Mutations in a minibinder against an ArsR family regulator

The target was an ArsR family transcriptional regulator from Chloroflexota, or possibly one domain of it. Its site spread across several helices and an adjoining pair of strands with their connecting loop, mixing exposed nonpolar side chains with charged ones.

Target sequence: MTTNEEKKKRTEMLVEMRKERRETVQRAQELLKAQQSARKALERALTGGPHSVPQLAQAVNMPAHEALWHIAAMKKYGIVAEAGTDESGDYYLYRLVKEA

Starting binder, a helical protein of 94 residues: SLEEILELLDDVFFLFMRVMEGALGKFASGKDKKAHKAFQKLAEKTADKFDKIQKIIRKPIENPDLDEDDIIDELQDIIDEIMDIIEDFLEENQ

Structure prediction before any mutation:
């Protein structure tokens, strides 16, 4: 095997490794973007006032358990706050946090 | 490998969503404050861990020459912590 053939083989291997790494990172980025999109959609729904998790899930067309997790995370980060319950007490209501 | 760890992360997230789906009515209700508080604690702990994962996943994008073994170890540790959090929650709350 000549030195040029050895360099070609190494270059081809490095190109393939970079391609595999890039595809893996792109997949991870898509997952993260989906989570950010979900939270932005929930924020938009809350601009109209307090909502329960089932109301948010329907408004955003998202599974209710997914909405619940995102809302709880947004509460941890101070983006939303609990605003009591609905009239029957069946569900907590959430509202956007306004700057104090 | 990094690919294998990111596939495991996807599987763990899917598992977590399935656990959440099974418990939705109980944990969203304003009539069971104990269950709601337990869920809020779960959500806070898991959100913290997924935020750490997001920061680690960005490292290979920002530094292409990064040693992947270090990232793999960090991700594995966090995945293990997430699994422990889920297991503890299931033991306490069915």
């Amino acid at each position: 095997m000549t030195t040029n053939e050895e360099k070609k083989k190494r270059t081809e291997m490095l190109v393939e490794m970079r391609k595999e790494r890039r595809e893996t990172v792109q997949r991870a980025q898509e997952l993260l973007k989906a989570q950010q999109s979900a939270r932005k959609a929930l924020e938009r729904a809350l601009t109209g006032g307090p909502h329960s998790v089932p109301q948010l899930a329907q408004a955003v067309n998202m599974p209710a358990h997914e909405a619940l997790w995102h809302i709880a995370a947004m509460k941890k980060y101070g983006i939303v706050a609990e605003a009591g319950t609905d009239e029957s007490g069946d569900y907590y209501l959430y509202r956007l946090v306004k700057e104090a | 490998s990094l690919e294998e760890i990111l596939e495991l992360l996807d599987d763990v997230f899917f598992l977590f969503m399935r656990v959440m789906e099974g418990a939705l009515g109980k944990f969203a209700s304003g009539k069971d404050k104990k269950a709601h508080k337990a869920f809020q604690k779960l959500a806070e702990k898991t959100a913290d861990k997924f935020d750490k994962i997001q920061k680690i996943i960005r490292k290979p994008i920002e530094n292409p020459d990064l040693d992947e073994d270090d990232i793999i170890d960090e991700l594995q540790d966090i995945i293990d912590e997430i699994m422990d959090i889920i297991e503890d929650f299931l033991e306490e709350n069915q």

All structures and outcomes here came from prediction, and no binding was measured. Each mutant was compared with the reference, the best design up to that point. Mutated residues always belonged to the binder, and their contact partners to the target.

The first mutant had histidine in place of Met17 and leucine in place of Glu21, both in the binder's first helix. Met17 had rested against target His65, Glu66 and Trp69, and Glu21 against His65. Computed binding went down. The model could not place this mutant reliably, so its contacts were unknown. A polar ring may have suited the Trp69 surface less well than flexible methionine, although either mutation could have been responsible.

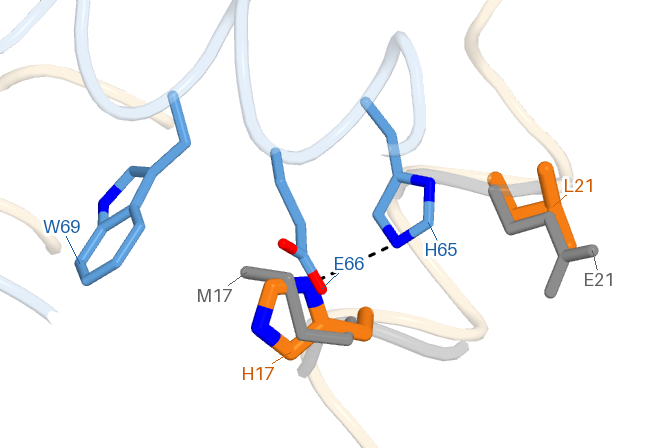
Histidine in place of Met17 and leucine in place of Glu21, with old side chains gray, new ones orange, and target His65, Glu66 and Trp69 blue. Dashes in these pictures mark polar contacts in a single prediction; some don't hold up in repeat predictions, and the text doesn't count them.

Next came valine in place of Leu2, which had grazed target Thr24, and arginine in place of Ile57, which had leaned on Ala28 from the second helix. The calculation disfavored the pair and gave no dependable binding position. Plausibly, a long charged side chain fitted poorly against the small nonpolar alanine.

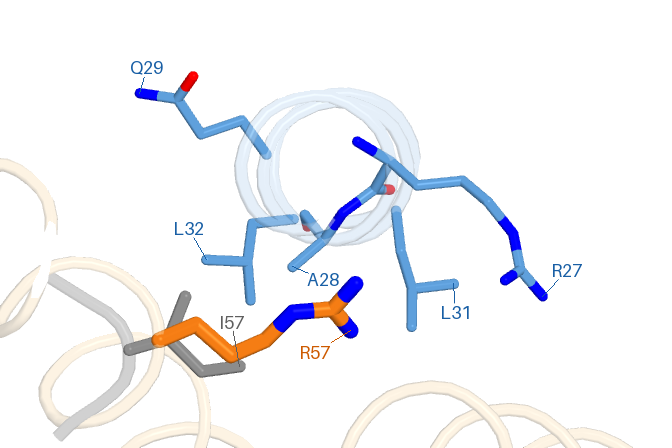
Arginine in place of Ile57, laid onto the earlier design's pose, with target Arg27, Ala28, Gln29, Leu31 and Leu32.

Tyrosine in place of Met17 was combined with glutamine in place of Pro64, a loop residue whose backbone had hydrogen-bonded to target Arg21. Predicted affinity fell, and the arrangement of the complex was uncertain. Another ring at position 17 may have sat awkwardly among target His65, Glu66 and Trp69, or losing proline may have loosened the loop.

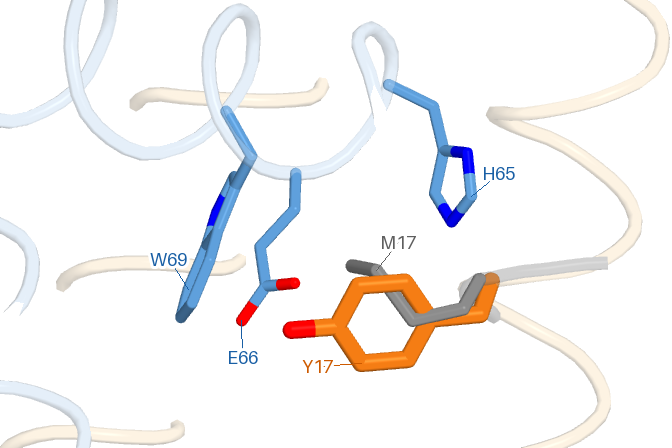
Tyrosine in place of Met17, beside target His65, Glu66 and Trp69.

The following mutant carried phenylalanine in place of Leu24 and isoleucine in place of His36. Leu24 had nestled against target Ala64, His65 and Leu68, while His36 had hydrogen-bonded to Glu82 and lain against Tyr92. It was disfavored by the calculation, with no trustworthy pose to inspect. Phenylalanine may have been too bulky, and isoleucine could supply neither a ring nor a side-chain hydrogen bond.

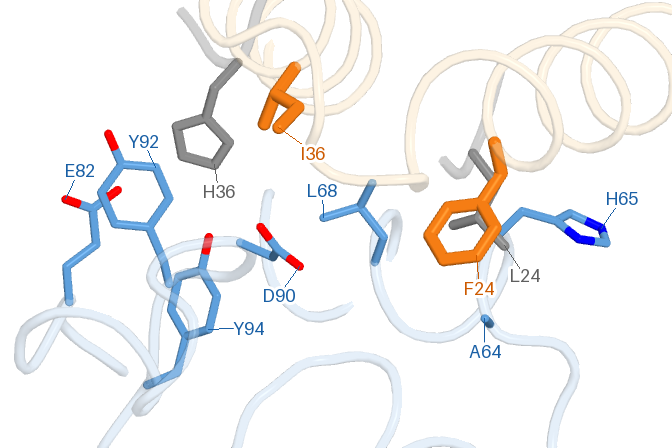
Phenylalanine in place of Leu24 and isoleucine in place of His36, with target Ala64, His65, Leu68, Glu82 and Tyr92.

Glycine in place of Met20, which had covered target His65 and Trp69, was tried with methionine in place of His36, the partner of Glu82 and Tyr92. Computed binding went down sharply, and the model settled on no convincing complex. Glycine removes a whole nonpolar side chain and tends to destabilize helices, a likely cost, though its effect could not be separated from the loss of histidine.

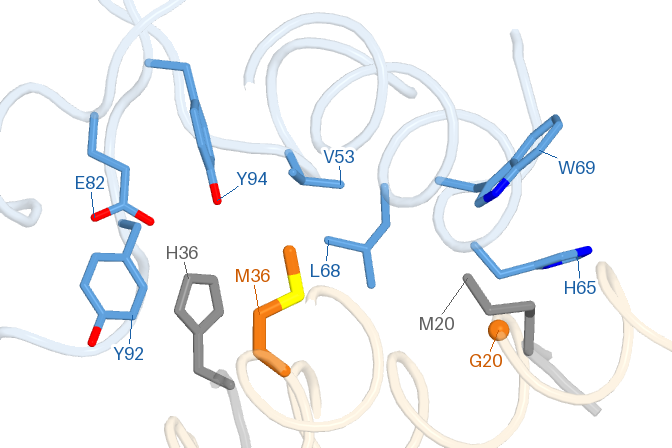
Glycine in place of Met20 and methionine in place of His36, laid onto the earlier design's pose, with target His65, Trp69, Glu82 and Tyr92.

Lysine in place of Glu3 was paired with glutamate in place of Gln40. Glu3 had only brushed target Thr24, whereas Gln40 had touched Ala72 and hydrogen-bonded to its backbone. Predicted affinity rose, and this mutant became the reference. Lys3 formed a salt bridge with target Glu23, and Glu40 formed one with Lys75. These matched charges apparently outweighed the repulsion between Glu40 and nearby target Glu82, though neither mutation was tested alone.

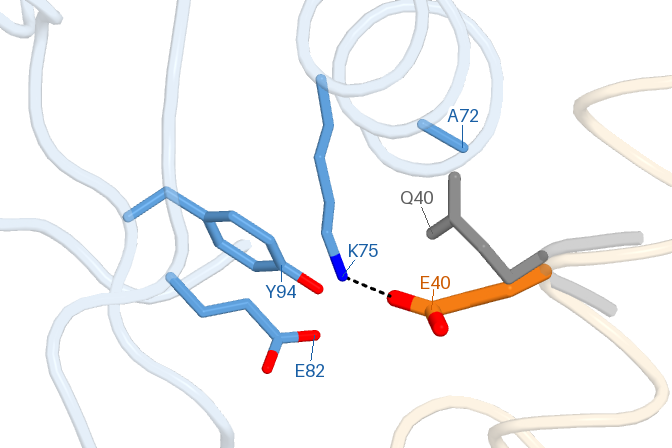
Glutamate in place of Gln40, with target Ala72, Lys75, Glu82 and Tyr94.

With Lys3 and Glu40 carried forward, the next mutant had lysine in place of Arg58, which had lain along target Leu32, and alanine in place of Glu68, which had reached from the third helix to form a salt bridge with Arg21. The calculation disfavored it. Lys58 still met Leu32, but Ala68 made no lasting contact, and the bridge from binder Lys3 also disappeared. The lost charge pairs offered a plausible explanation.

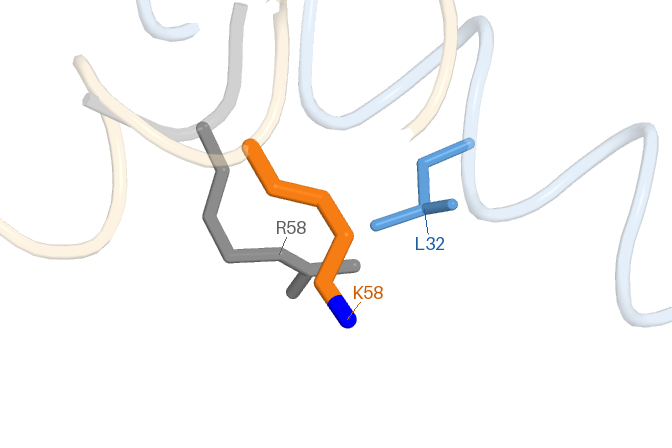
Lysine in place of Arg58, against target Leu32.

Tryptophan in place of Leu6 and tyrosine in place of Glu44 followed. The old residues had touched target Arg27 and Lys76, respectively. Computed binding went down. Trp6 reached Thr24 as well as Arg27, and Tyr44 stayed against Lys76. However, binder Lys3 lost its salt bridge, and binder Asp51 lost its links to target Gln35 and Arg39. The large rings may have disturbed the fit enough to separate these polar partners.

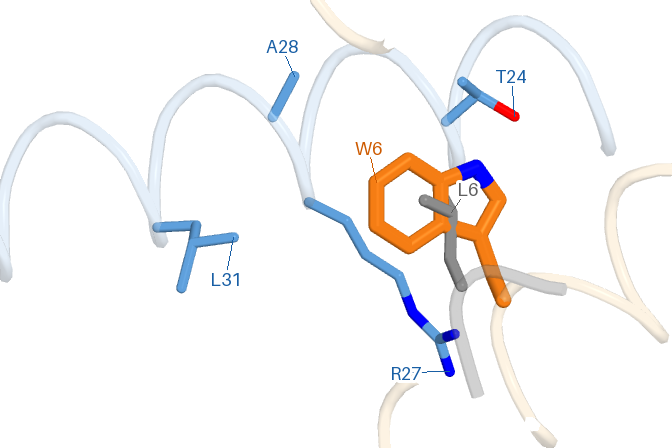
Tryptophan in place of Leu6, with target Thr24, Arg27, Ala28 and Leu31.

The loop after the binder's first helix received methionine in place of Gly30 and arginine in place of Lys31. Gly30 had made a backbone hydrogen bond with target Asp90, and Lys31 had touched Gly89 and formed a salt bridge with Asp90. Predicted affinity held about level, and the reference stayed. Both bonds survived, and Met30 added contacts with target Thr85 and Tyr92. Losses elsewhere, including the bond from binder His36 to target Glu82, may have offset that gain.

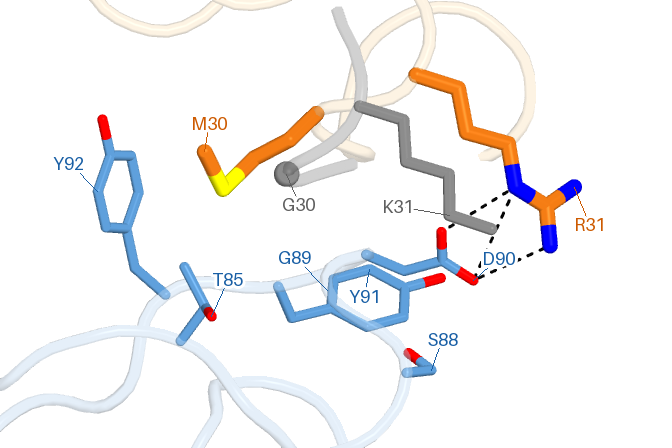
Methionine in place of Gly30 and arginine in place of Lys31, with target Thr85, Gly89, Asp90 and Tyr92.

Another mutant had valine in place of Phe16, which had pressed against target Trp69, and glutamate in place of Leu66, a loop residue at the fringe of Arg21. The calculation showed no real preference, so neither was kept. Val16 scarcely reached Trp69, and Glu66 found no steady partner. Binder Ala43 now met Trp69, perhaps making up for the missing ring.

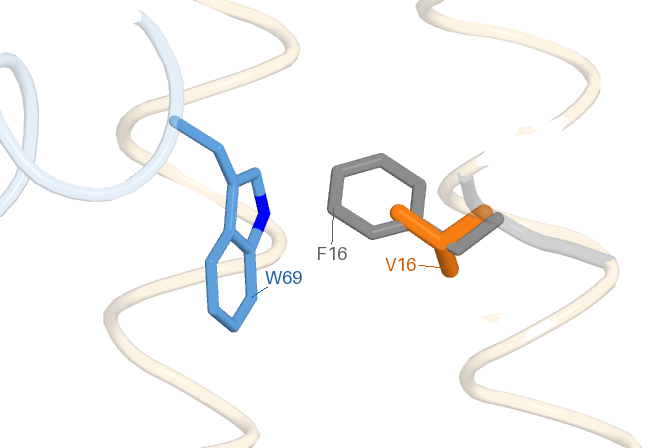
Valine in place of Phe16, near target Trp69.

Asparagine in place of Ser29 came with glutamine in place of Gly30. Ser29 had skimmed target Asp90 and Tyr92, and Gly30 had bonded to the Asp90 backbone. Computed binding was essentially unchanged, leaving the reference as it was. Asn29 remained peripheral, while Gln30 touched target Thr85 and Tyr92 and hydrogen-bonded to the backbone of Gly89. Position 30 thus seemed to accommodate longer side chains without profiting from them.

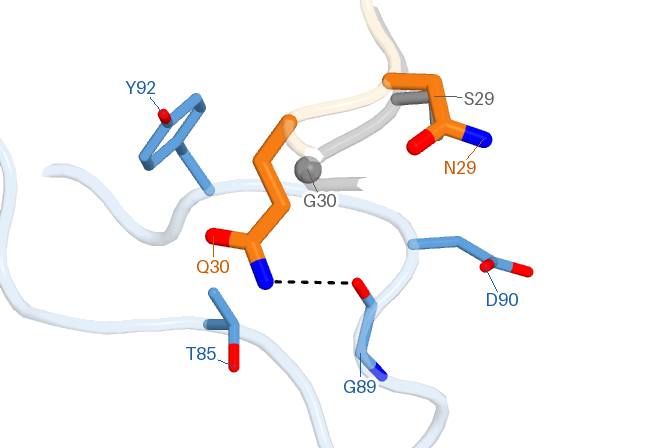
Asparagine in place of Ser29 and glutamine in place of Gly30, with target Thr85, Gly89, Asp90 and Tyr92.

Arginine in place of Phe13, which had lain against target Trp69, was combined with methionine in place of Glu44, the neighbor of target Lys76. This mutant was strongly favored by the calculation and became the reference. The binder shifted on the target. Arg13 only grazed Leu31, whereas Met44 stretched across Ala72, Lys75 and Lys76 and made a backbone hydrogen bond to Lys76. Binder Phe27 gained target Val53, and binder Lys3 switched its salt bridge from Glu23 to Glu20. Flexible methionine may have followed the nonpolar stems of the lysines better than glutamate or tyrosine had, but removing Phe13 could also have allowed the shift.

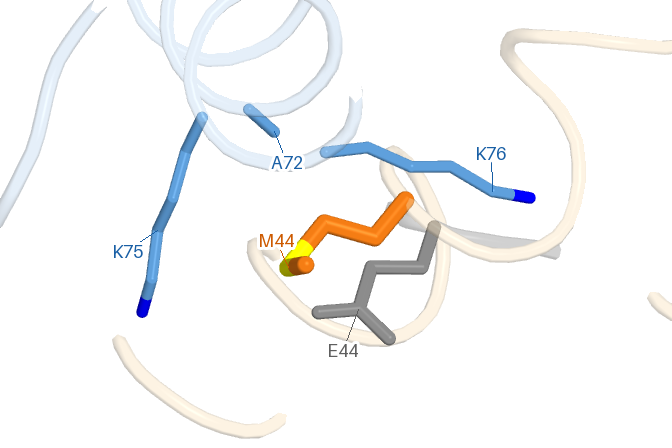
Methionine in place of Glu44, with target Ala72, Lys75 and Lys76.

On this background, valine in place of Leu24 was tried with tyrosine in place of Pro60. Leu24 had contacted target Ala64 and His65, and Pro60 had hardly reached Arg21. Predicted affinity fell steeply. The pose moved, with Val24 also touching Leu68 and Tyr60 lying over Arg21, Thr24 and Val25, its backbone bonded to Arg21. Meanwhile binder Met20 lost target Leu68, Phe27 lost Val53, and Lys3 lost Glu20. The new contacts seemed to come at the expense of a better overall fit.

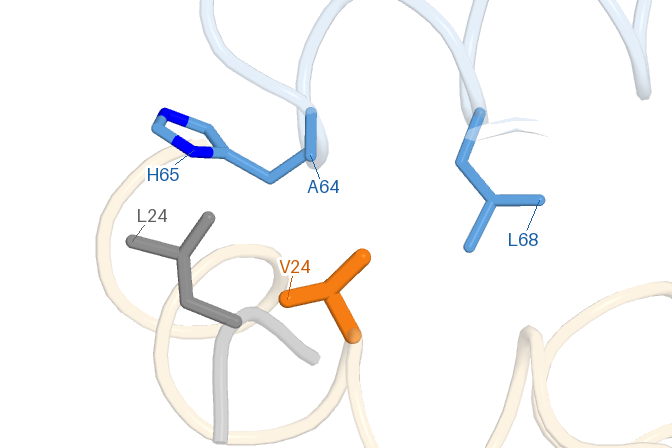
Valine in place of Leu24, with target Ala64, His65 and Leu68.

Next were tyrosine in place of His36 and asparagine in place of Phe50. In the reference, His36 had lain against target Tyr92 and hydrogen-bonded to Tyr94, while Phe50 had made only glancing contact with Trp69. The calculation strongly disfavored this mutant. Tyr36 kept the same partners, and Asn50 touched Trp69 and hydrogen-bonded to Gln35, so the local contacts did not explain the result. Binder Lys3, Met20 and Phe27 suffered the same losses as in the previous mutant, hinting at a broader change of fit.

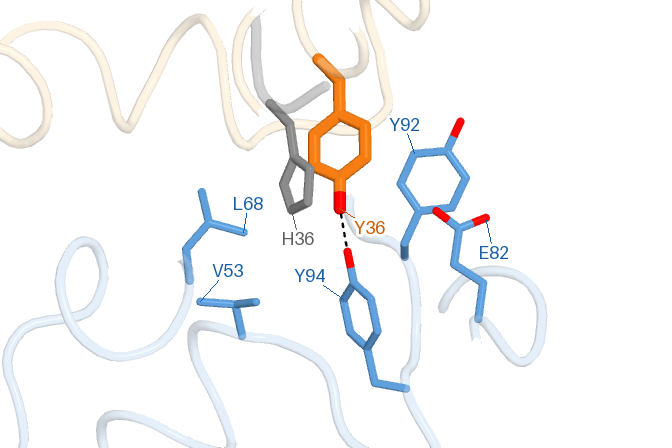
Tyrosine in place of His36, with target Val53, Leu68, Glu82, Tyr92 and Tyr94.

Tyrosine in place of His36 was then paired with leucine in place of Met17, which in the reference had touched target Glu66 and Trp69. Computed binding went down by a wide margin. Leu17 met His65 and Trp69, and Tyr36 stayed against Tyr92 without the hydrogen bond to Tyr94. Binder Phe27 lost target Ala64 and its backbone bond to Tyr91. Since both Tyr36 mutants fared badly, the larger ring may have crowded the target's strands.

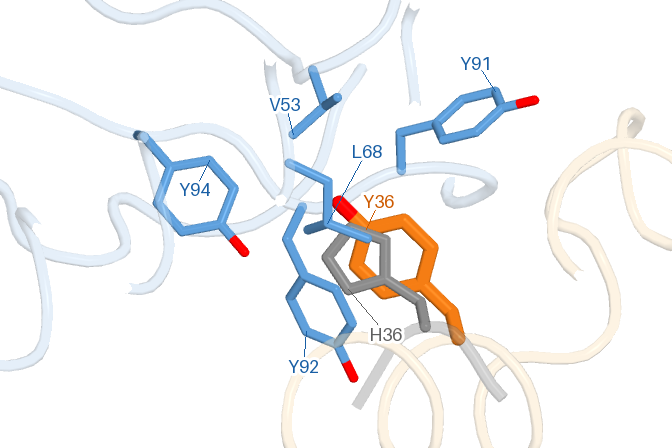
Tyrosine in place of His36, with target Val53, Leu68, Tyr91, Tyr92 and Tyr94.

Leucine in place of Met17 was also tested with isoleucine in place of Phe27. Phe27 had sat among target Val53, Pro54, Ala64 and Leu68, with its backbone bonded to Tyr91. Predicted affinity barely moved, and the reference was retained. Leu17 kept Trp69, Ile27 kept Val53, Pro54 and Leu68, and binder Ala28 took over the bond to Tyr91. Nonpolar replacements apparently sufficed here, even though the salt bridges from binder Lys3 and Glu68 lapsed. This also pointed toward Tyr36 as the main cost in the preceding mutant.

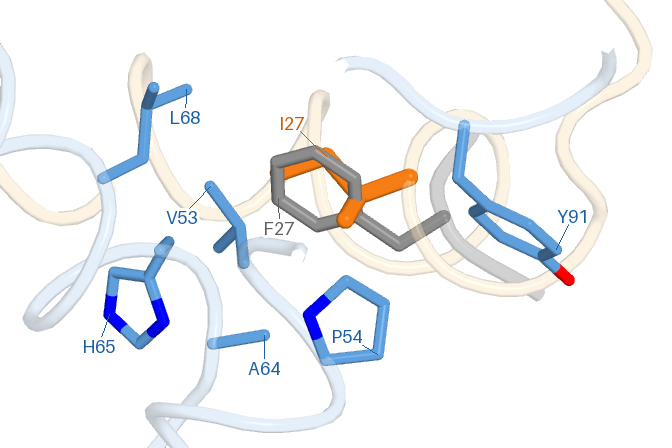
Isoleucine in place of Phe27, with target Val53, Pro54, Ala64, Leu68 and Tyr91.

A further mutant joined leucine in place of Met17 with histidine in place of Asp51. Asp51 had hydrogen-bonded to target Gln35 and Tyr77 and formed a salt bridge with Arg39. It was a combination the calculation disfavored. Leu17 touched His65, Glu66 and Trp69, but His51 merely rested against Tyr77. With leucine tolerated in the previous mutant, the loss of the aspartate's polar network was the likelier cause.

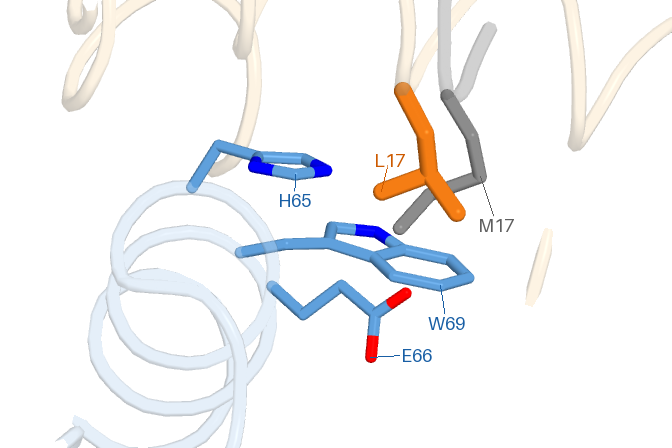
Leucine in place of Met17, with target His65, Glu66 and Trp69.

The best design overall had lysine in place of Glu3, arginine in place of Phe13, glutamate in place of Gln40 and methionine in place of Glu44. Its computed binding was far above that of the starting binder, and its interface was predicted with confidence.

Final sequence: SLKEILELLDDVRFLFMRVMEGALGKFASGKDKKAHKAFEKLAMKTADKFDKIQKIIRKPIENPDLDEDDIIDELQDIIDEIMDIIEDFLEENQ

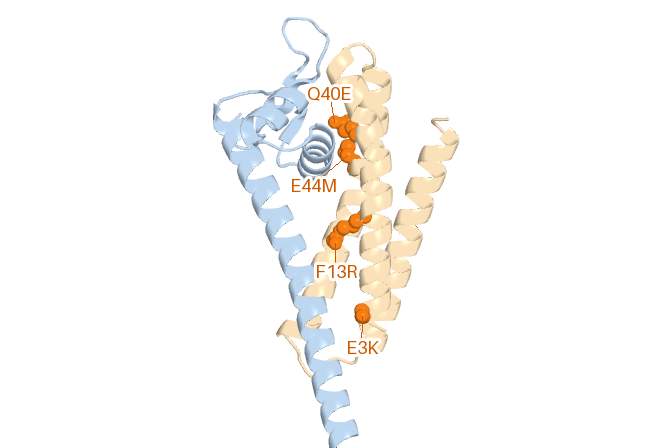
The whole final complex, with the target pale blue, the binder pale orange and the side chains that differ from the start shown as orange spheres.

The predictions favored a nonpolar center over the target's Ala64, His65, Leu68 and Trp69, supplied by binder Met17, Met20, Leu24 and Phe27, with Phe27 extending to target Val53 and Pro54. Leucine at 17 and isoleucine at 27 were tolerated together, as were changes at 16 and 29 to 31. Further along, the favored design laid Met44 across target Ala72, Lys75 and Lys76, together with Arg13, and held Ile57 against target Ala28. Around these contacts it kept histidine at 36 for target Tyr92 and Tyr94 and used complementary charges: binder Lys3 for target Glu20, Glu40 for Lys75, Asp51 for Arg39, and Glu68 for Arg21.

Because mutations came in pairs, the cautions were also inferences. The predictions argued against rings at binder position 17, glycine at 20, a change of size at 24, any of the tested replacements for His36, arginine at 57, and removal of the acids at 51 and 68. Mutants with new aromatic bulk at 6, 44 or 60 were also disfavored, even where it added contacts.